Scientist: The target is a PH domain-containing protein from Streptomycetaceae: MAEPEFEQTGVPIGRLLRSLTRAGQVRVQGGRLVLLTSYGREIDSAPVDEVSVSASWLPGHDVTLATVGRTRYALGLTAPVRERLASSLRDARERAAKMASGNRRTAMP

The starting minibinder is: MSVKELRKAVEKRMEDLEQFMAYLLFPWNFGGVPVDPEFRRRVDSILLREYEELKALRDELEAEEERERRRRHHN

Predicted structure:
Amino acid sequence: MAEPEFEQTGVPIGRLLRSLTRAGQVRVQGGRLVLLTSYGREIDSAPVDEVSVSASWLPGHDVTLATVGRTRYALGLTAPVRERLASSLRDARERAAKMASGNRRTAMP
Amino acid sequence: MSVKELRKAVEKRMEDLEQFMAYLLFPWNFGGVPVDPEFRRRVDSILLREYEELKALRDELEAEEERERRRRHHN
């Protein structure tokens, strides 16, 4: 099936004390991370090699910080969902790196 | 400390502040206890002002790094 590598709906998304959506979407698809509103409008996106996610260092939980290109967002993700997202990003980065390396070797023969 | 190292230190403080702001953004981090709205507005104002000051400093340091890089390449 042609599904995204990762998709979570119902995600609160904010930036700098502002809520951008209470029920947004986070997708990893086609080598990109995409943040969307509940209606599917893109908030931001970046290639997975320009994306990072981390847990907050504060106790109090279910906050994930996501760097998308040069912009940092707050995502309301539980720890298990954050770990699945992080795993999907690692897998997507590995696929992108393998395709780039394979293309160079094929072009060089 | 180089200008580049100082800029990175400022960026680290900005990231820490962003983490704190993200914590404050999501009410489940407070166990559902109501917060006085006027107090919260005052806290938010302080944090956003601090963030804007750090951002301005980061931008100044980036500009200084670029000037230093150009000077070194002249010689």
């Amino acid at each position: 099936m042609a599904e995204p590598e990762f998709e979570q709906t119902g995600v609160p998304i904010g930036r700098l004390l502002r809520s951008l959506t209470r029920a947004g979407q986070v997708r990893v698809q086609g080598g990109r991370l995409v943040l969307l509103t509940s209606y599917g409008r893109e908030i931001d996106s970046a290639p997975v090699d320009e994306v990072s996610v981390s847990a907050s260092w504060l106790p109090g939980h279910d906050v994930t910080l996501a760097t998308v290109g040069r912009t940092r967002y707050a995502l309301g993700l539980t720890a298990p969902v954050r770990e699945r997202l992080a795993s999907s990003l690692r897998d997507a980065r590995e696929r992108a790196a393998k395709m780039a390396s394979g293309n160079r070797r094929t072009a060089m023969p | 400390m180089s200008v580049k190292e100082l800029r990175k230190a400022v960026e680290k403080r900005m990231e820490d502040l962003e983490q704190f702001m993200a914590y404050l953004l999501f009410p489940w981090n407070f166990g559902g206890v109501p917060v006085d709205p006027e107090f919260r507005r005052r806290v938010d104002s302080i944090l956003l002002r601090e963030y804007e000051e750090l951002k301005a400093l980061r931008d100044e340091l980036e500009a200084e790094e670029e000037r230093e890089r150009r000077r070194r390449h002249h010689n």

Colleague: Every structure and effect here comes from computer prediction, and none is measured.

Scientist: In the first step, is Y51L predicted to bind worse than the starting design, our initial reference?

Colleague: Yes, far worse. Y51, on the binder's second helix, rests against target L16. With leucine there, the complex has no reliable placement, which suggests that the contact needs a broader side chain.

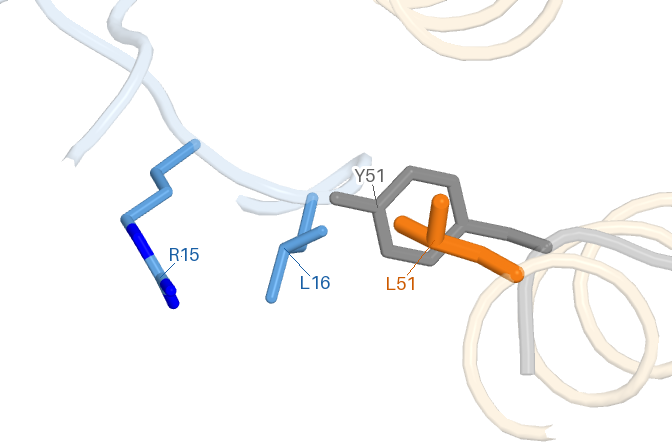
Y51L near target R15 and L16, with the old side chain gray, the new one orange and target residues blue. Throughout, dashed lines are the polar contacts of just the one model drawn; a bond that most other predictions lack is treated as absent in the text.

Scientist: How does E15K/K55R look for predicted binding?

Colleague: Unremarkable, with little change, so the reference stays. On the binder's first helix, E15 lies against target R72, whereas K15 lies against target L65. Position 55 makes no lasting contact either way. A negative charge at 15 seems dispensable.

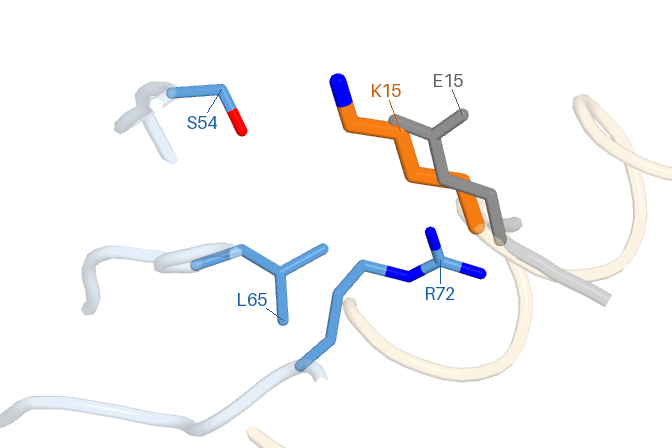
E15K with target S54, L65 and R72.

Scientist: Does Q19S improve the modelled fit?

Colleague: No, it's about the same and isn't kept. Binder Q19 hydrogen-bonds to target W57, including its backbone, and contacts both W57 and L65. The shorter serine only grazes that patch, so those bonds appear to count for little.

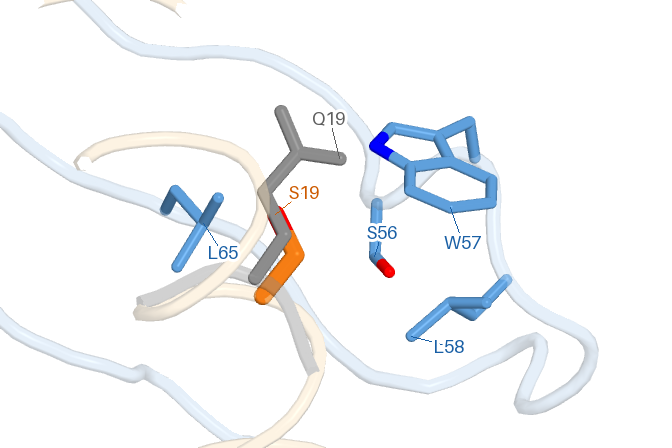
Q19S with target S56, W57, L58 and L65.

Scientist: Describe the expected effect of Q19N/Y23N/L47M.

Colleague: Decline. In the reference, binder Q19 bonds to target W57, Y23 leans on target L58, and L47 skims target L17. The variant's position is uncertain, and the three mutations can't be separated.

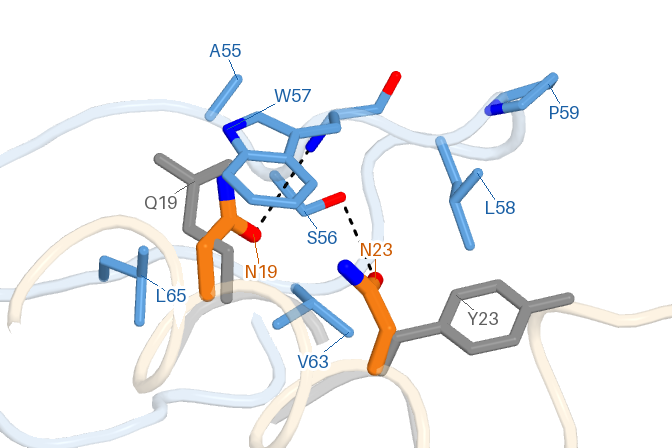
Q19N/Y23N with target residues including W57, L58 and L65.

Scientist: Is E18L/Y23D/Y51M predicted to bind worse than the reference?

Colleague: Yes, much worse, with no dependable arrangement. It removes binder E18's salt bridge to target R72, along with the rings that touch target L58 and L16. Any of those losses could matter.

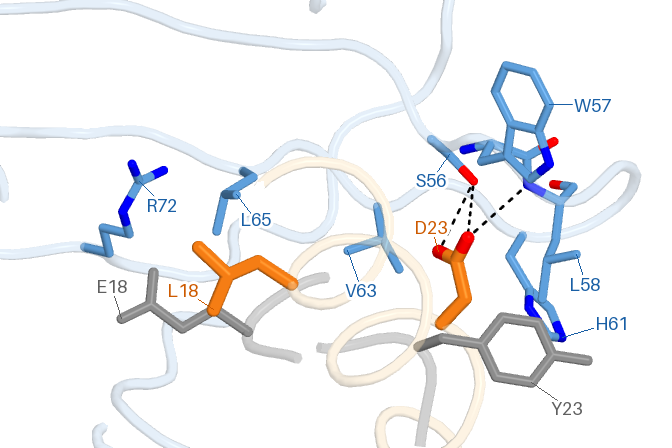
E18L/Y23D with target residues including L58, L65 and R72.

Scientist: How does A9E/E15K/N29D look in the prediction?

Colleague: Poor; binding deteriorates and the placement is unclear. Beforehand, binder A9 has no steady contact, E15 touches target R72, and N29 brushes target H61 and V63. E15K is tolerated alongside K55R, which casts suspicion on the other two without settling it.

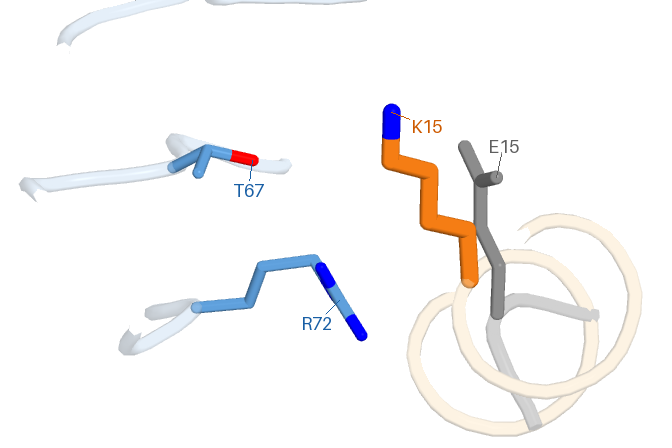
E15K with target T67 and R72.

Scientist: Does D16E/L47Y improve the computed fit?

Colleague: No, it worsens, and no trustworthy complex emerges. Binder D16 hydrogen-bonds to target W57, and L47 just reaches target L17. A longer acid might misplace that bond, or tyrosine might be too bulky.

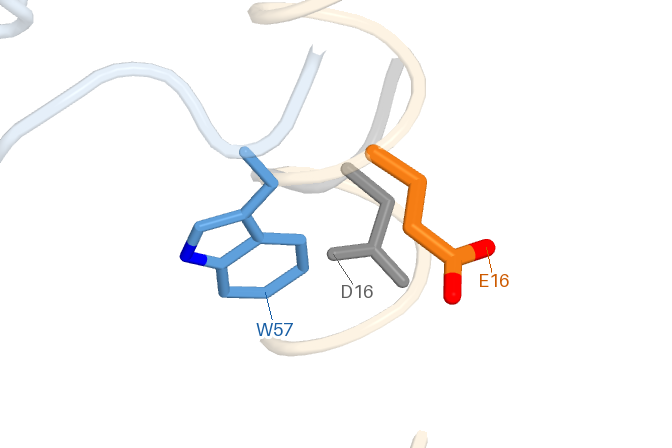
D16E with target W57.

Scientist: A verdict on the predicted effect of E15K/Y51W?

Colleague: Improvement. This becomes the reference. Binder K15 lies along target L65 and R72, and W51 takes over the tyrosine's contact with target L16. Binder E18 now also reaches L16, while Q19 loses its bond to the backbone of target W57. The larger ring plausibly covers the leucine better, though neither mutation is tested alone.

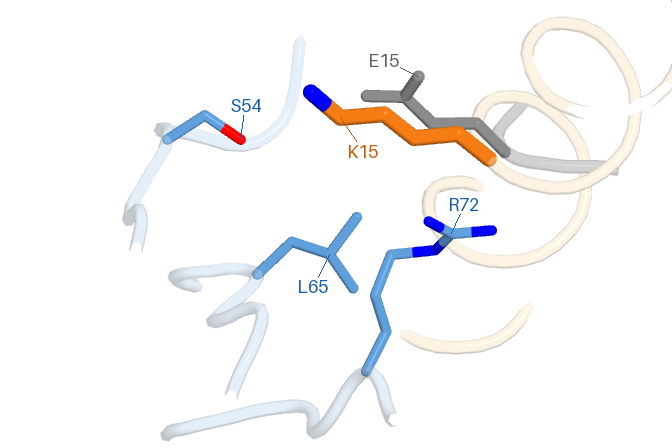
E15K with target S54, L65 and R72.

Scientist: Is E18K expected to bind worse than this reference?

Colleague: Yes, far worse. Binder E18 touches target L16 and forms the salt bridge with target R72. Lysine puts a positive charge by that arginine, and the model finds no convincing way to dock. Losing the charge pair is the likely cause.

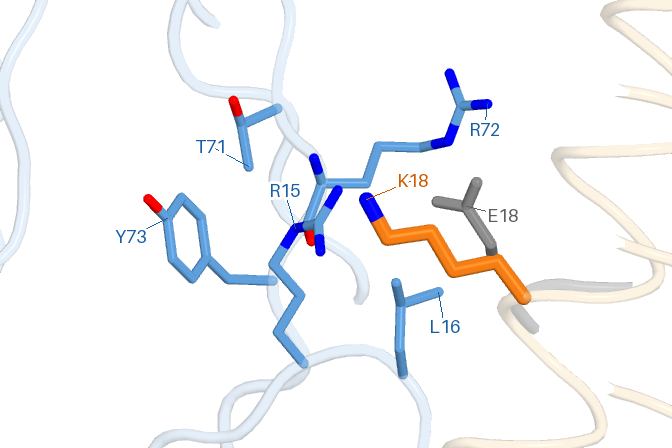
E18K laid onto the earlier design's pose, with target residues including L16 and R72.

Scientist: How does Y23G look for modelled binding?

Colleague: Promising: it improves, giving a new reference. Binder Y23 touches target L58 and H61, and glycine gives that up. However, binder N29 now meets target S19 and makes a backbone hydrogen bond to target R22, while binder F30 reaches target P12. Binder W28 and L48 lose touch with target G76 and L17, respectively. Removing the ring may let the end of the first helix settle differently.

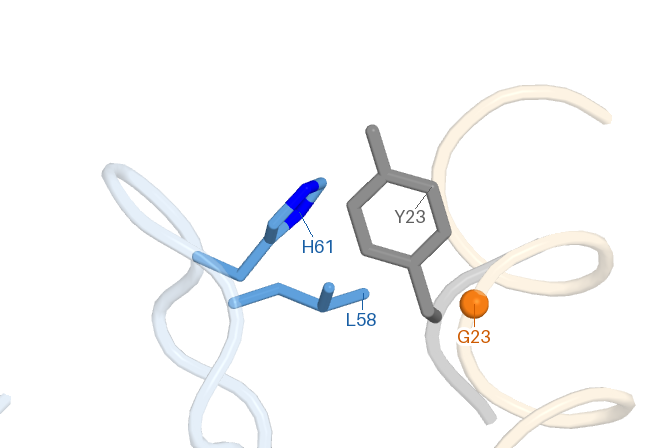
Y23G with target L58 and H61.

Scientist: Does E18L improve the predicted fit?

Colleague: No, it's much worse, with no clear docking. Leucine could in principle replace binder E18's contact with target L16, but it can't pair with target R72. A hydrophobic side chain apparently isn't enough.

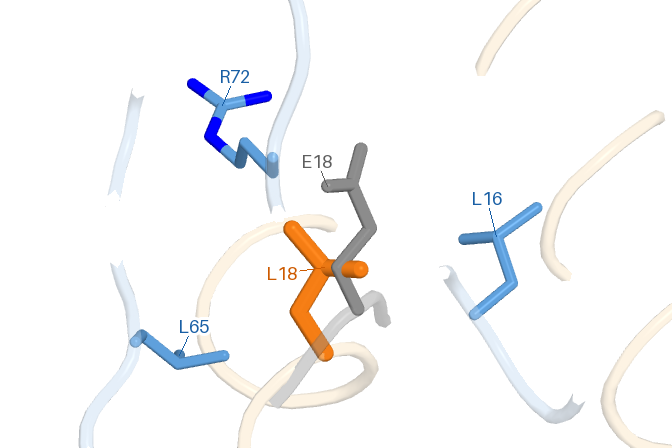
E18L with target L16, L65 and R72.

Scientist: What is computed for L6R/Q19S/N29D?

Colleague: Decline, and a steep one. Binder position 6 stays off the interface. S19 on the binder keeps contact with target W57 and bonds to its backbone, but loses target L65. Binder D29 gives up the asparagine's contacts with target S19 and R22, and neighboring F30 loses both too. Binder R40 also loses its bond to the backbone of target L17. New contacts from binder A22 and L48 don't seem to compensate.

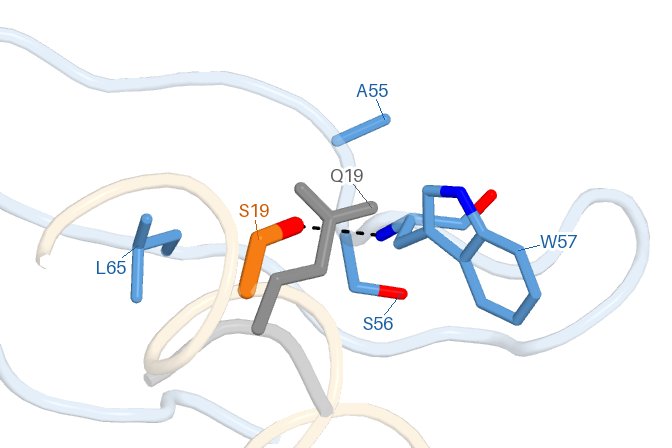
Q19S with target A55, S56, W57 and L65.

Scientist: Is L6R/N29D predicted to bind worse than the reference?

Colleague: Yes, again far worse, so the drop doesn't require Q19S. Binder R6 makes no steady contact, D29 leaves target S19 and R22 to graze H61 and V63, and F30 comes away from target P12, S19 and R22. Both variants seem to dislodge this end of the helix.

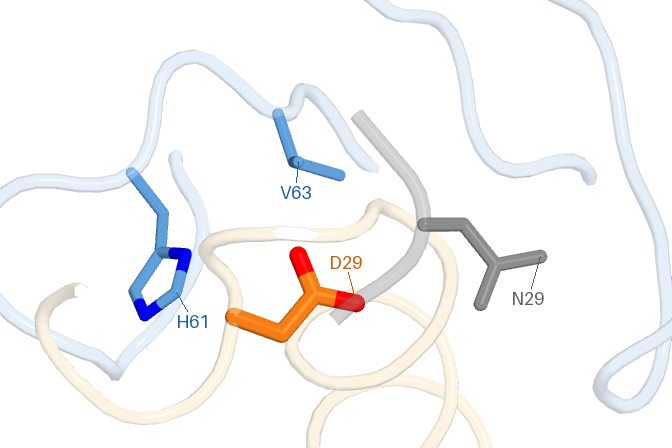
N29D with target H61 and V63, the old binder laid onto the new pose.

Scientist: How does K15D/Q19L/L25I look in the model?

Colleague: Very poor; binding deteriorates sharply and the placement is unresolved. In the reference, binder K15 contacts target R72, Q19 contacts target W57 and L65, and L25 sits against target G14, L17 and R18. Isoleucine's branching near the backbone might spoil that last fit, but no mutation is isolated.

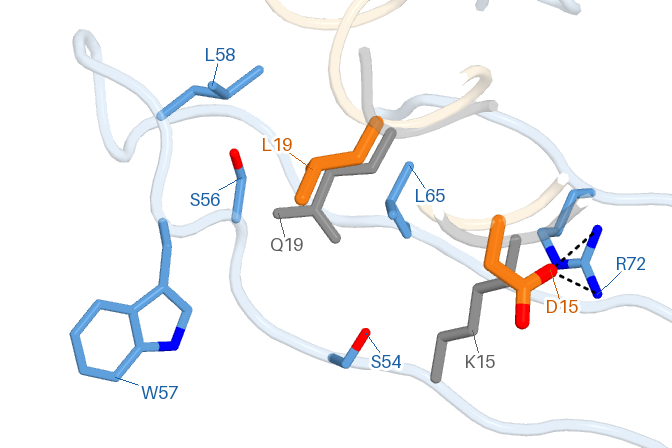
K15D/Q19L with target residues including W57, L65 and R72.

Scientist: Does L6R/P27K/N29D improve the predicted fit?

Colleague: Yes, binding is expected to improve, and it becomes the reference. Binder D29 keeps the backbone bond to target R22, L25 gains target S19, and F30 gains target I13. Neither 6 nor 27 holds a contact, before or after. Yet P27K is the only difference from L6R/N29D, so it accounts for the reversal in this background. Proline lacks the backbone NH that a helix uses, and replacing it may help position residues 29 and 30.

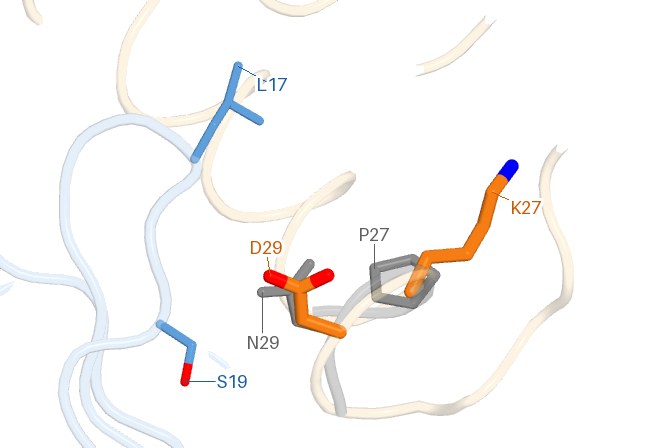
P27K/N29D with target L17 and S19.

Scientist: Give the modelled effect of D29H/L47F.

Colleague: Decline. Binder H29 touches target S19 and hydrogen-bonds to target R22 in place of the earlier backbone bond, while F47 only skims target L17, where leucine sat snugly. Binder Q19 and F20 gain contacts with target W57, but L25 loses target S19 and R40 loses its bond to target L17. The larger residues may shift the helices; either could be responsible.

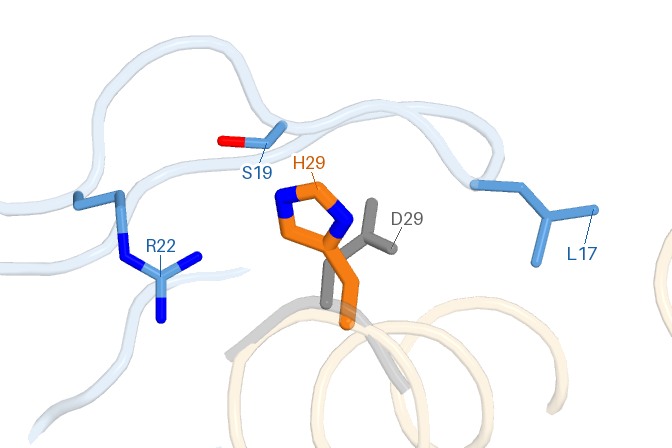
D29H with target L17, S19 and R22.

Scientist: Is E18Q predicted to bind worse than the reference?

Colleague: Yes, worse. Binder Q18 still touches target L16 and R72, but the salt bridge becomes a hydrogen bond, and binder L25 loses target L17. Glutamine nearly matches glutamate in shape, so the charge itself appears to matter.

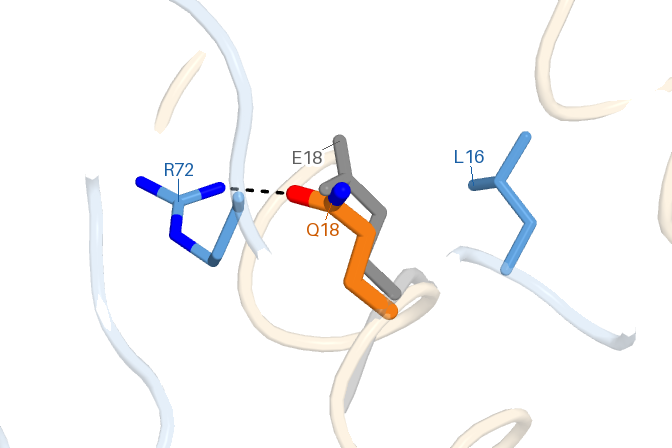
E18Q with target L16 and R72.

Scientist: Which design comes out best?

Colleague: The one carrying L6R/E15K/Y23G/P27K/N29D/Y51W, which has a confidently modelled interface and is predicted to bind far better than the start: MSVKERRKAVEKRMKDLEQFMAGLLFKWDFGGVPVDPEFRRRVDSILLREWEELKALRDELEAEEERERRRRHHN

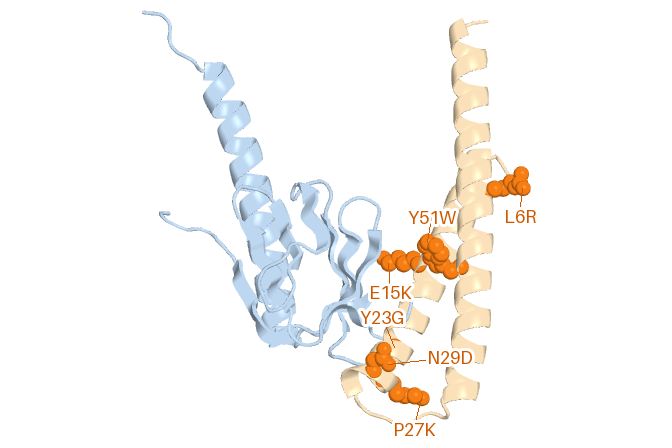
The final complex, with the target pale blue, the binder pale orange and side chains that differ from the start as orange spheres.

Scientist: So what does this target want from a binder?

Colleague: The predictions favor glutamate at binder 18 to pair with target R72, and hydrophobic cover for target L16 and L17 from binder M21, L24, L25, L47, L48 and a large aromatic at 51. Binder F26 sits against target P12, V63, A74, L75 and G76, and F30 against target P12, I13, S19 and R22, though neither ring is varied. Backbone hydrogen bonds link binder 29 to target R22 and binder R40 to target L17, and binder E62 pairs with target R70.

They also favor glycine over tyrosine at binder 23, and lysine over proline at 27 when R6 and D29 are present. They argue against removing or reversing the charge at 18, leucine at 51, and changes that pull F30 off the target. Aromatics at 47 look doubtful too, though they appear only alongside other mutations.